# A nanobody against a winged helix-turn-helix protein

The target is a winged helix-turn-helix domain-containing protein from Muribaculaceae, possibly just one domain of it: MNTDTIGLNAGCVWATLNEADALGTKQLKKIAKIKTEKDLYAALGWLAREGKVNFQESEDGKELIVSLVQ

The starting nanobody is: EVQLLESGGGLVQPGGSLRLSCAASGRTFSIFSMGWFRQAPGKGREFVATIIVIIDKTYYGDSVKGRFTISRDNSKNTAYLQMNSLRAEDTAVYYCAAIRPGHFYYKEEEAYSYWGQGTQVTVSS

Folding the sequences together gives this model.
């Protein structure tokens, strides 16, 4: 995992969320074709630093619900 | 560090088809998306199509939707634009372009770091 792979995954997460209202992290990982949760959360960290995502816990607390800011 | 080479342009009759190719070389593992813009005489560059490499997701400009198809070769580093039902309005220089990691606003030409030299497409009887 390096800066390029984090950036590539961040772009795929962004593109996935751009076509959805909000997604849980399990579905988001699947659609964005990200193999590990470690890689997913690194990509989410990139988007969060850019101010691009909001997070909310799911009702059962087992995953995050992610959406784009504006 | 990435070079893009377009091919496949030319002269075609209205209603005809052309297929453009864009071969990437260099550090191609660092390409987020590959796509095309076009520029008609006296106009700005218009977004045509792009494909996000990892997820193979495609996006099209409104003026070409349903007529153009973007794809990639399995062996990769090459994107294709199949242009069907061509019209006079499709006449332009077509530029292959690529986005590096960390940029993802695919409709904005400013997001694209690598550009080809352009290939002329002329739709005329």
């Amino acid at each position: 995992m390096n800066t390029d792979t984090i950036g590539l995954n961040a772009g795929c997460v962004w593109a996935t969320l751009n076509e959805a209202d909000a997604l849980g992290t399990k579905q988001l990982k699947k659609i964005a074709k990200i193999k590990t949760e470690k890689d997913l959360y690194a990509a989410l960290g990139w988007l969060a630093r850019e101010g691009k995502v909001n997070f909310q816990e799911s009702e059962d607390g087992k995953e995050l619900i992610v959406s784009l800011v504006q | 560090e990435v070079q893009l080479l377009e091919s496949g342009g030319g002269l075609v009759q209205p209603g005809g088809s052309l297929r453009l190719s864009c071969a990437a070389s260099g550090r191609t593992f660092s390409i987020f998306s590959m796509g095309w813009f076009r520029q008609a005489p006296g106009k700005g560059r218009e977004f045509v199509a792009t494909i996000i490499v990892i997820i193979d997701k495609t996006y099209y400009g409104d003026s070409v939707k349903g007529r153009f198809t973007i794809s990639r070769d399995n062996s990769k580093n090459t994107a294709y634009l199949q242009m069907n039902s061509l019209r006079a309005e499709d006449t332009a220089v077509y530029y292959c372009a690529a986005i590096r990691p960390g940029h993802f606003y695919y409709k904005e030409e400013e997001a694209y770091s690598y550009w080809g030299q352009g290939t002329q497409v002329t739709v005329s009887s």

On the target, the site takes in the helical residues D4, G7, L8, N9, G11, C12, W14, A15, N18, E19, I31, A32, W46, L47 and E50, along with K33 and K52 in loops. The nanobody meets it with all three binding loops, CDR1, CDR2 and CDR3. Numbering is sequential along each chain and follows no antibody scheme.

Every structure and effect here is computed, and none has been confirmed by experiment. Each candidate adds one mutation to the parent, the best design so far.

## CDR3 and CDR1 along the target's helix

Problem: The binder's G102, in CDR3, only grazes the target's G7 and W46. What happens when G102M gives it a long side chain?

Solution: The mutation is predicted to diminish binding sharply, and the parent stays. No reliable pose emerges. Glycine takes little room and allows unusual backbone angles, so methionine may crowd the helix or distort the loop.

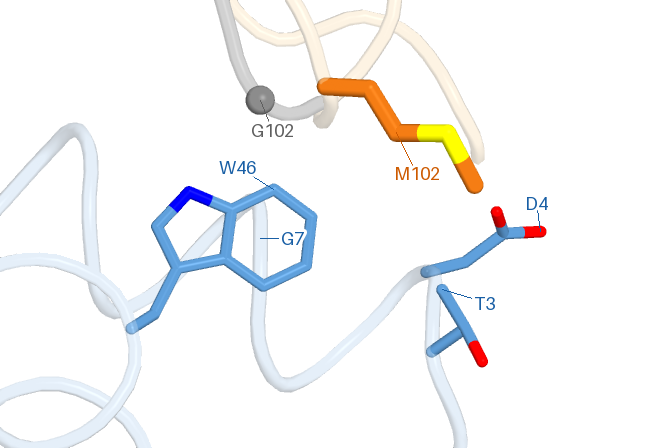
G102M near the target's G7 and W46, with the old side chain in gray, the new one in orange and target residues in blue. Dashes in these pictures mark polar contacts in a single prediction; a bond that most other predictions lack is treated as absent in the text.

Problem: F104, also in CDR3, rests against the target's G11, W14 and L47. How does F104L fare?

Solution: Predicted binding falls steeply, so phenylalanine remains. The complex cannot be modelled with confidence. Leucine is still hydrophobic, but it probably cannot cover the helix surface exposed at G11 as a flat ring does.

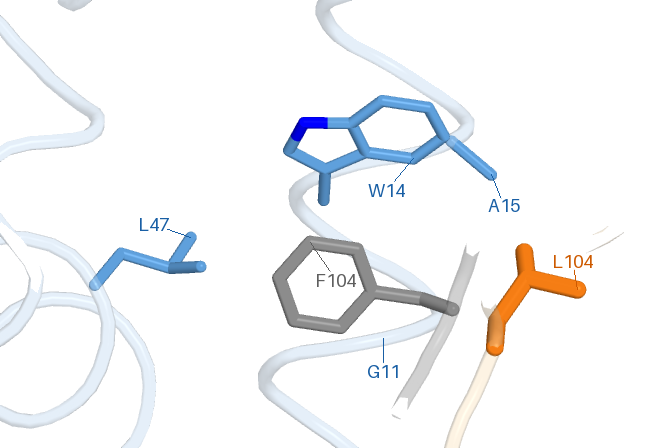
F104L beside the target's G11, W14 and L47.

Problem: In CDR1, F32 lies against the target's L8, G11 and C12. What does the same exchange, F32L, do here?

Solution: It is predicted to diminish binding and is set aside. The binder's placement becomes uncertain. F32 borders the same target glycine as F104, and a smaller side chain may leave that hollow underfilled.

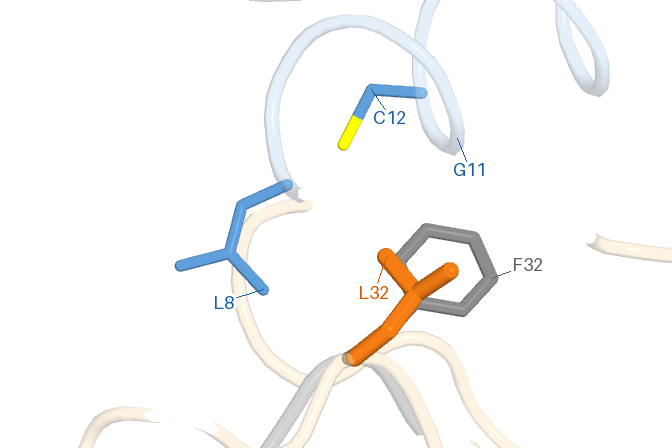
F32L with the target's L8, G11 and C12.

Problem: The binder's I31 only brushes the target's L8. Does the move to its isomer, I31L, matter?

Solution: Binding is predicted to diminish, and the parent is unchanged. The candidate has no dependable pose, a result that so faint a contact does not explain. Isoleucine's branching near the backbone may help shape CDR1.

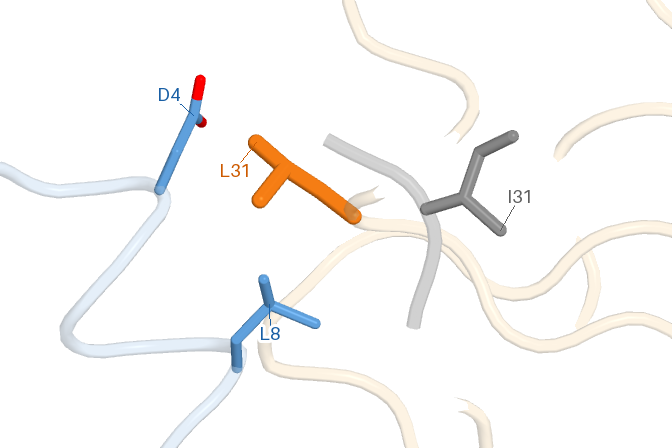
I31L near the target's D4 and L8.

## The edges of the site

Problem: I55, in CDR2, reaches the target's C12, A32 and K33. What follows from I55T?

Solution: This candidate is predicted to diminish binding severely and is dropped. Its docking is unresolved. Threonine keeps the branched shape but is shorter and more polar, so it may fail to span the gap between C12 and A32.

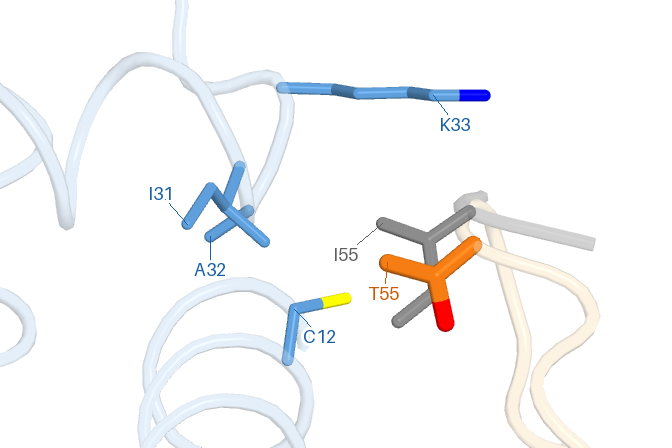
I55T among the target's C12, I31, A32 and K33.

Problem: Y105, in CDR3, leans on the target's W14 and hydrogen-bonds to its K52. What is the effect of Y105H?

Solution: The mutation is predicted to boost binding, and this candidate becomes the parent. H105 still lies against W14. The hydrogen bond is gone, but the binder's F104 now touches K52. The smaller ring plausibly preserves the packing while letting its neighbor settle closer.

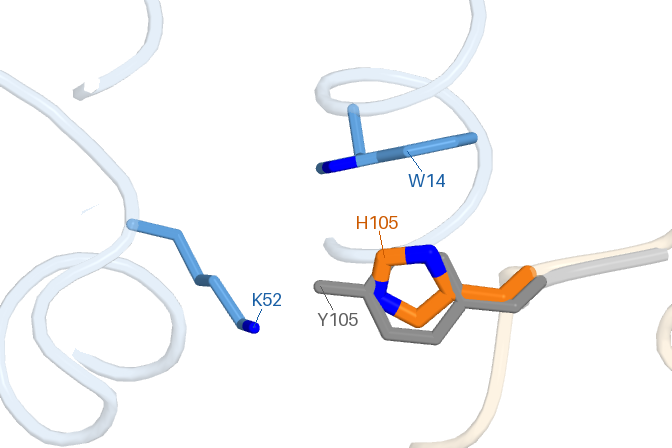
Y105H beside the target's W14 and K52.

Problem: The binder's I55 still contacts the target's C12, A32 and K33. How does I55D, a negative charge near that lysine, turn out?

Solution: A large drop in binding is predicted, so isoleucine stays. There is no trustworthy pose in which to look for a salt bridge. Aspartate is short, like threonine, and its charge is likely costly to bury against C12 and A32.

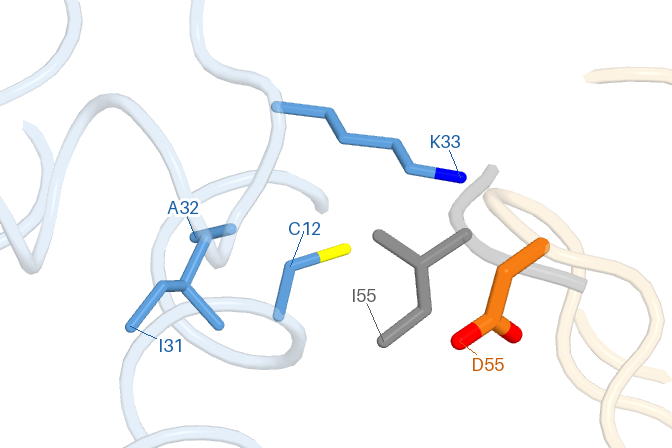
I55D among the target's C12, I31, A32 and K33.

Problem: F29, in CDR1, makes only glancing contact with the target's D4 and L8. What comes of F29S?

Solution: Serine is predicted to boost binding and joins H105 in the parent. S29 just skims L8 and gains no contact, so the interface offers little explanation. Removing a bulky, underused ring may let CDR1 sit more comfortably.

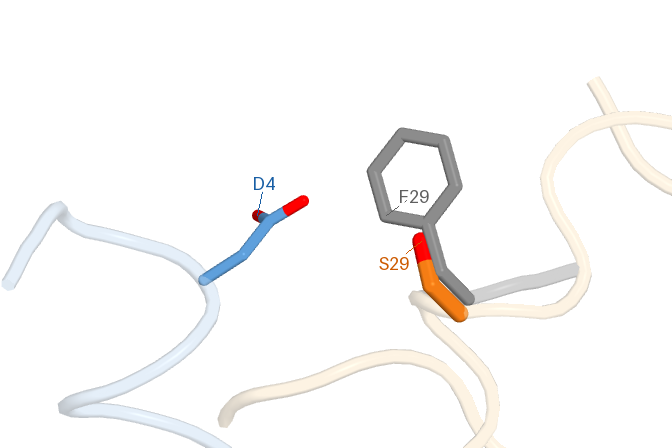
F29S near the target's D4.

## Position 104 beside the target's W14

Problem: In this parent, the binder's F104 touches the target's K52 as well as G11, W14 and L47. What does F104L do in that setting?

Solution: Once again it is predicted to diminish binding greatly, and it is discarded. The pose is again uncertain. The same result in two backgrounds suggests that hydrophobicity alone is insufficient here.

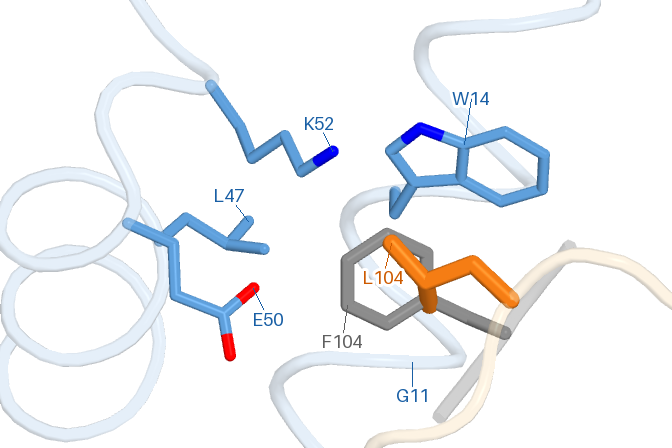
F104L with the target's G11, W14, L47, E50 and K52.

Problem: F104Y adds a hydroxyl to that same ring, which lies on the target's G11, W14, L47 and K52. How does binding respond?

Solution: A boost is predicted, and Y104 is carried forward. It keeps G11, W14 and L47 and trades K52 for E50, which it both packs against and hydrogen-bonds to. Tyrosine seems to retain the fit of phenylalanine while offering a donor to the carboxylate.

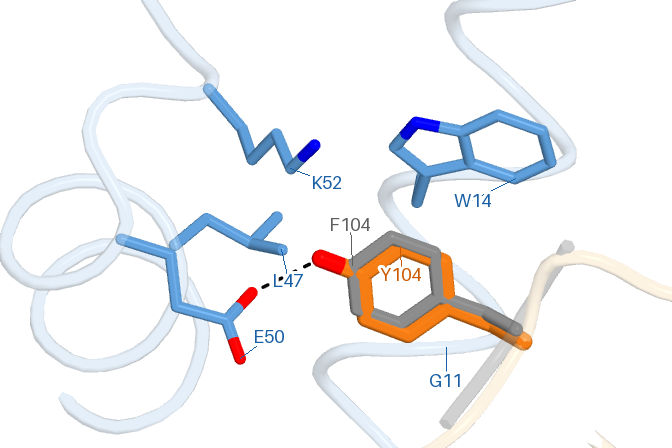
F104Y with the target's G11, W14, L47, E50 and K52.

Problem: The binder's Y104 now contacts the target's G11, W14, L47 and E50. Where does the larger ring system of Y104W lead?

Solution: It is predicted to diminish binding markedly, so tyrosine stays. W104 holds on to G11, W14 and L47 and reaches A10 and W46, but loses E50. Since phenylalanine also lacks that hydrogen bond, bulk is probably part of the cost. Touching new residues need not mean fitting them.

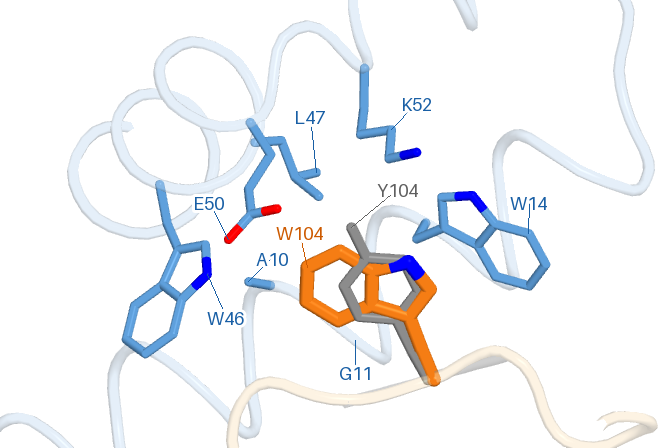
Y104W among the target's A10, G11, W14, W46, L47 and E50.

## The CDR2 tip and the flanks of CDR3

Problem: The binder's I55 sits against the target's C12, A32 and K33. What about I55Q, which is polar, uncharged and longer?

Solution: Predicted binding is essentially unchanged, and the parent keeps I55. Q55 retains C12 and A32, gives up K33 and forms a hydrogen bond to the target's T16. Polarity is therefore tolerated, and glutamine may simply have the reach that threonine and aspartate lack.

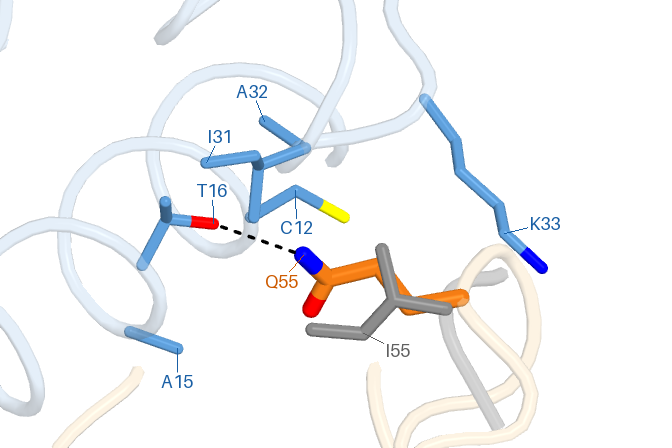
I55Q with the target's C12, T16, A32 and K33.

Problem: P101, in CDR3, nestles against the target's D4, G7 and L8. What does P101V change?

Solution: Valine is predicted to diminish binding and is not kept. It touches the same residues, yet the binder's S30 loses its hydrogen bond to D4. Proline's rigidity may position the binder in a way that also serves CDR1.

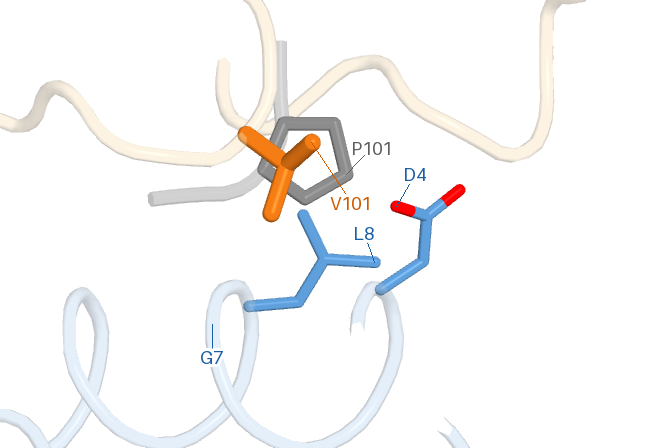
P101V against the target's D4, G7 and L8.

Problem: The binder's H105 rests on the target's W14. What happens when H105G removes the side chain?

Solution: The prediction is for heavily diminished binding, so histidine remains. G105 scarcely reaches W14, while the binder's Y106 loses its packing on W14 and Y59 its packing on E19. New contacts do not compensate: the binder's K57 lies against E19, Y104 hydrogen-bonds to W46, and G102 makes a backbone hydrogen bond with G7. A ring at 105 probably both covers W14 and steadies the loop.

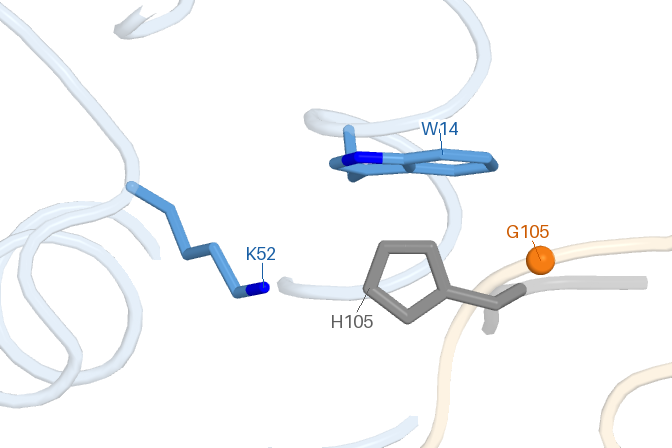
H105G beside the target's W14 and K52.

## The periphery in CDR2 and CDR1

Problem: Y59, in CDR2, lies against the target's E19 and hydrogen-bonds to it. What results from Y59V?

Solution: Binding is predicted to hold about level, and the parent stands. V59 has no lasting target contact, but the binder's K57 now packs against E19 and Y106 against A15. These adjustments may offset the loss.

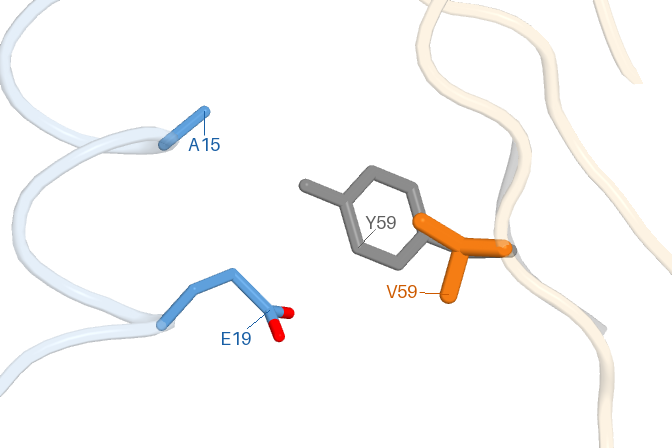
Y59V near the target's A15 and E19.

Problem: The binder's K57 forms a salt bridge with the target's E19. How much does K57G alter the picture?

Solution: Little change in binding is predicted, and K57 is retained. G57 makes no persistent contact, and the binder's Y59 also loses its hydrogen bond to E19. Polar pairs at an exposed rim compete with water, which may be why these count for so little.

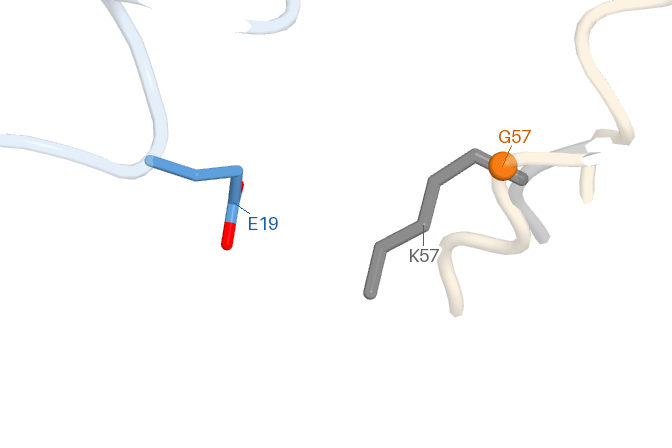
K57G near the target's E19.

Problem: S29, in CDR1, is only just in touch with the target's L8. What does S29G do?

Solution: The predicted effect is neutral, so serine stays. G29 makes the same faint contact. This suggests that the earlier gain comes from removing phenylalanine, with little owed to serine's hydroxyl.

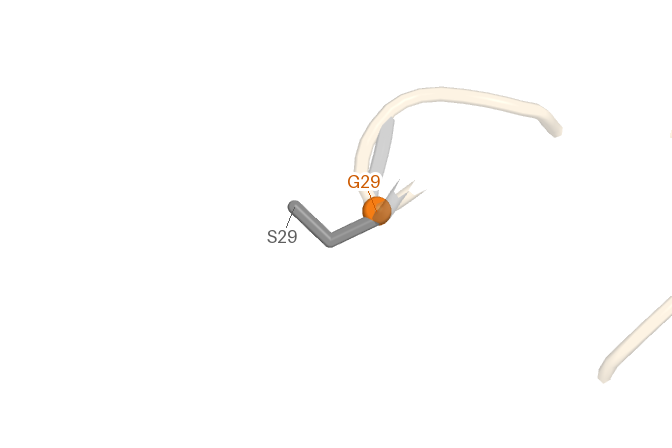
S29G, with no target residue close enough to be drawn.

## The interface as a whole

The best design carries F29S, F104Y and Y105H: EVQLLESGGGLVQPGGSLRLSCAASGRTSSIFSMGWFRQAPGKGREFVATIIVIIDKTYYGDSVKGRFTISRDNSKNTAYLQMNSLRAEDTAVYYCAAIRPGHYHYKEEEAYSYWGQGTQVTVSS

It is predicted to bind far better than the starting nanobody, and its interface is modelled with confidence. That model also shows a salt bridge from the binder's R27 to the target's D4, which no candidate tests directly.

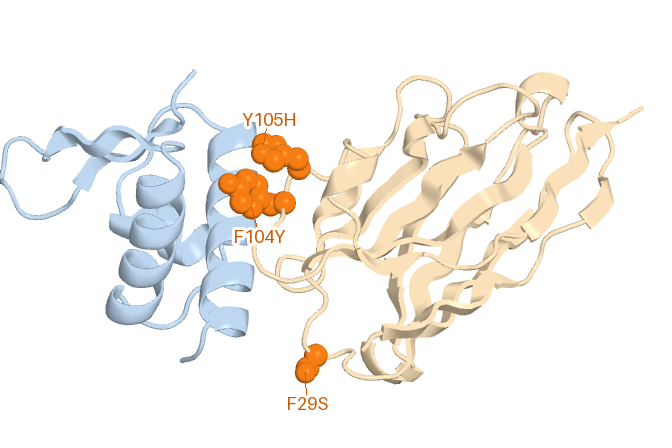
The final complex, with the target in pale blue, the binder in pale orange and side chains that differ from the start as orange spheres.

The predictions favor aromatic rings around the target's G11 and W14. At binder position 104 they prefer tyrosine, which also reaches the target's E50, and disfavor both leucine and tryptophan. They favor phenylalanine over leucine at 32, and a compact histidine ring at 105 over tyrosine or glycine.

Along the target's D4, G7 and L8, they favor keeping the binder's P101, G102 and I31, with a small residue at 29. Position 55 appears to need enough reach to meet the target's C12 and A32, as isoleucine or glutamine provides, so short polar or acidic side chains are best avoided. The binder's K57 and Y59, facing E19, can each be replaced singly at little predicted cost.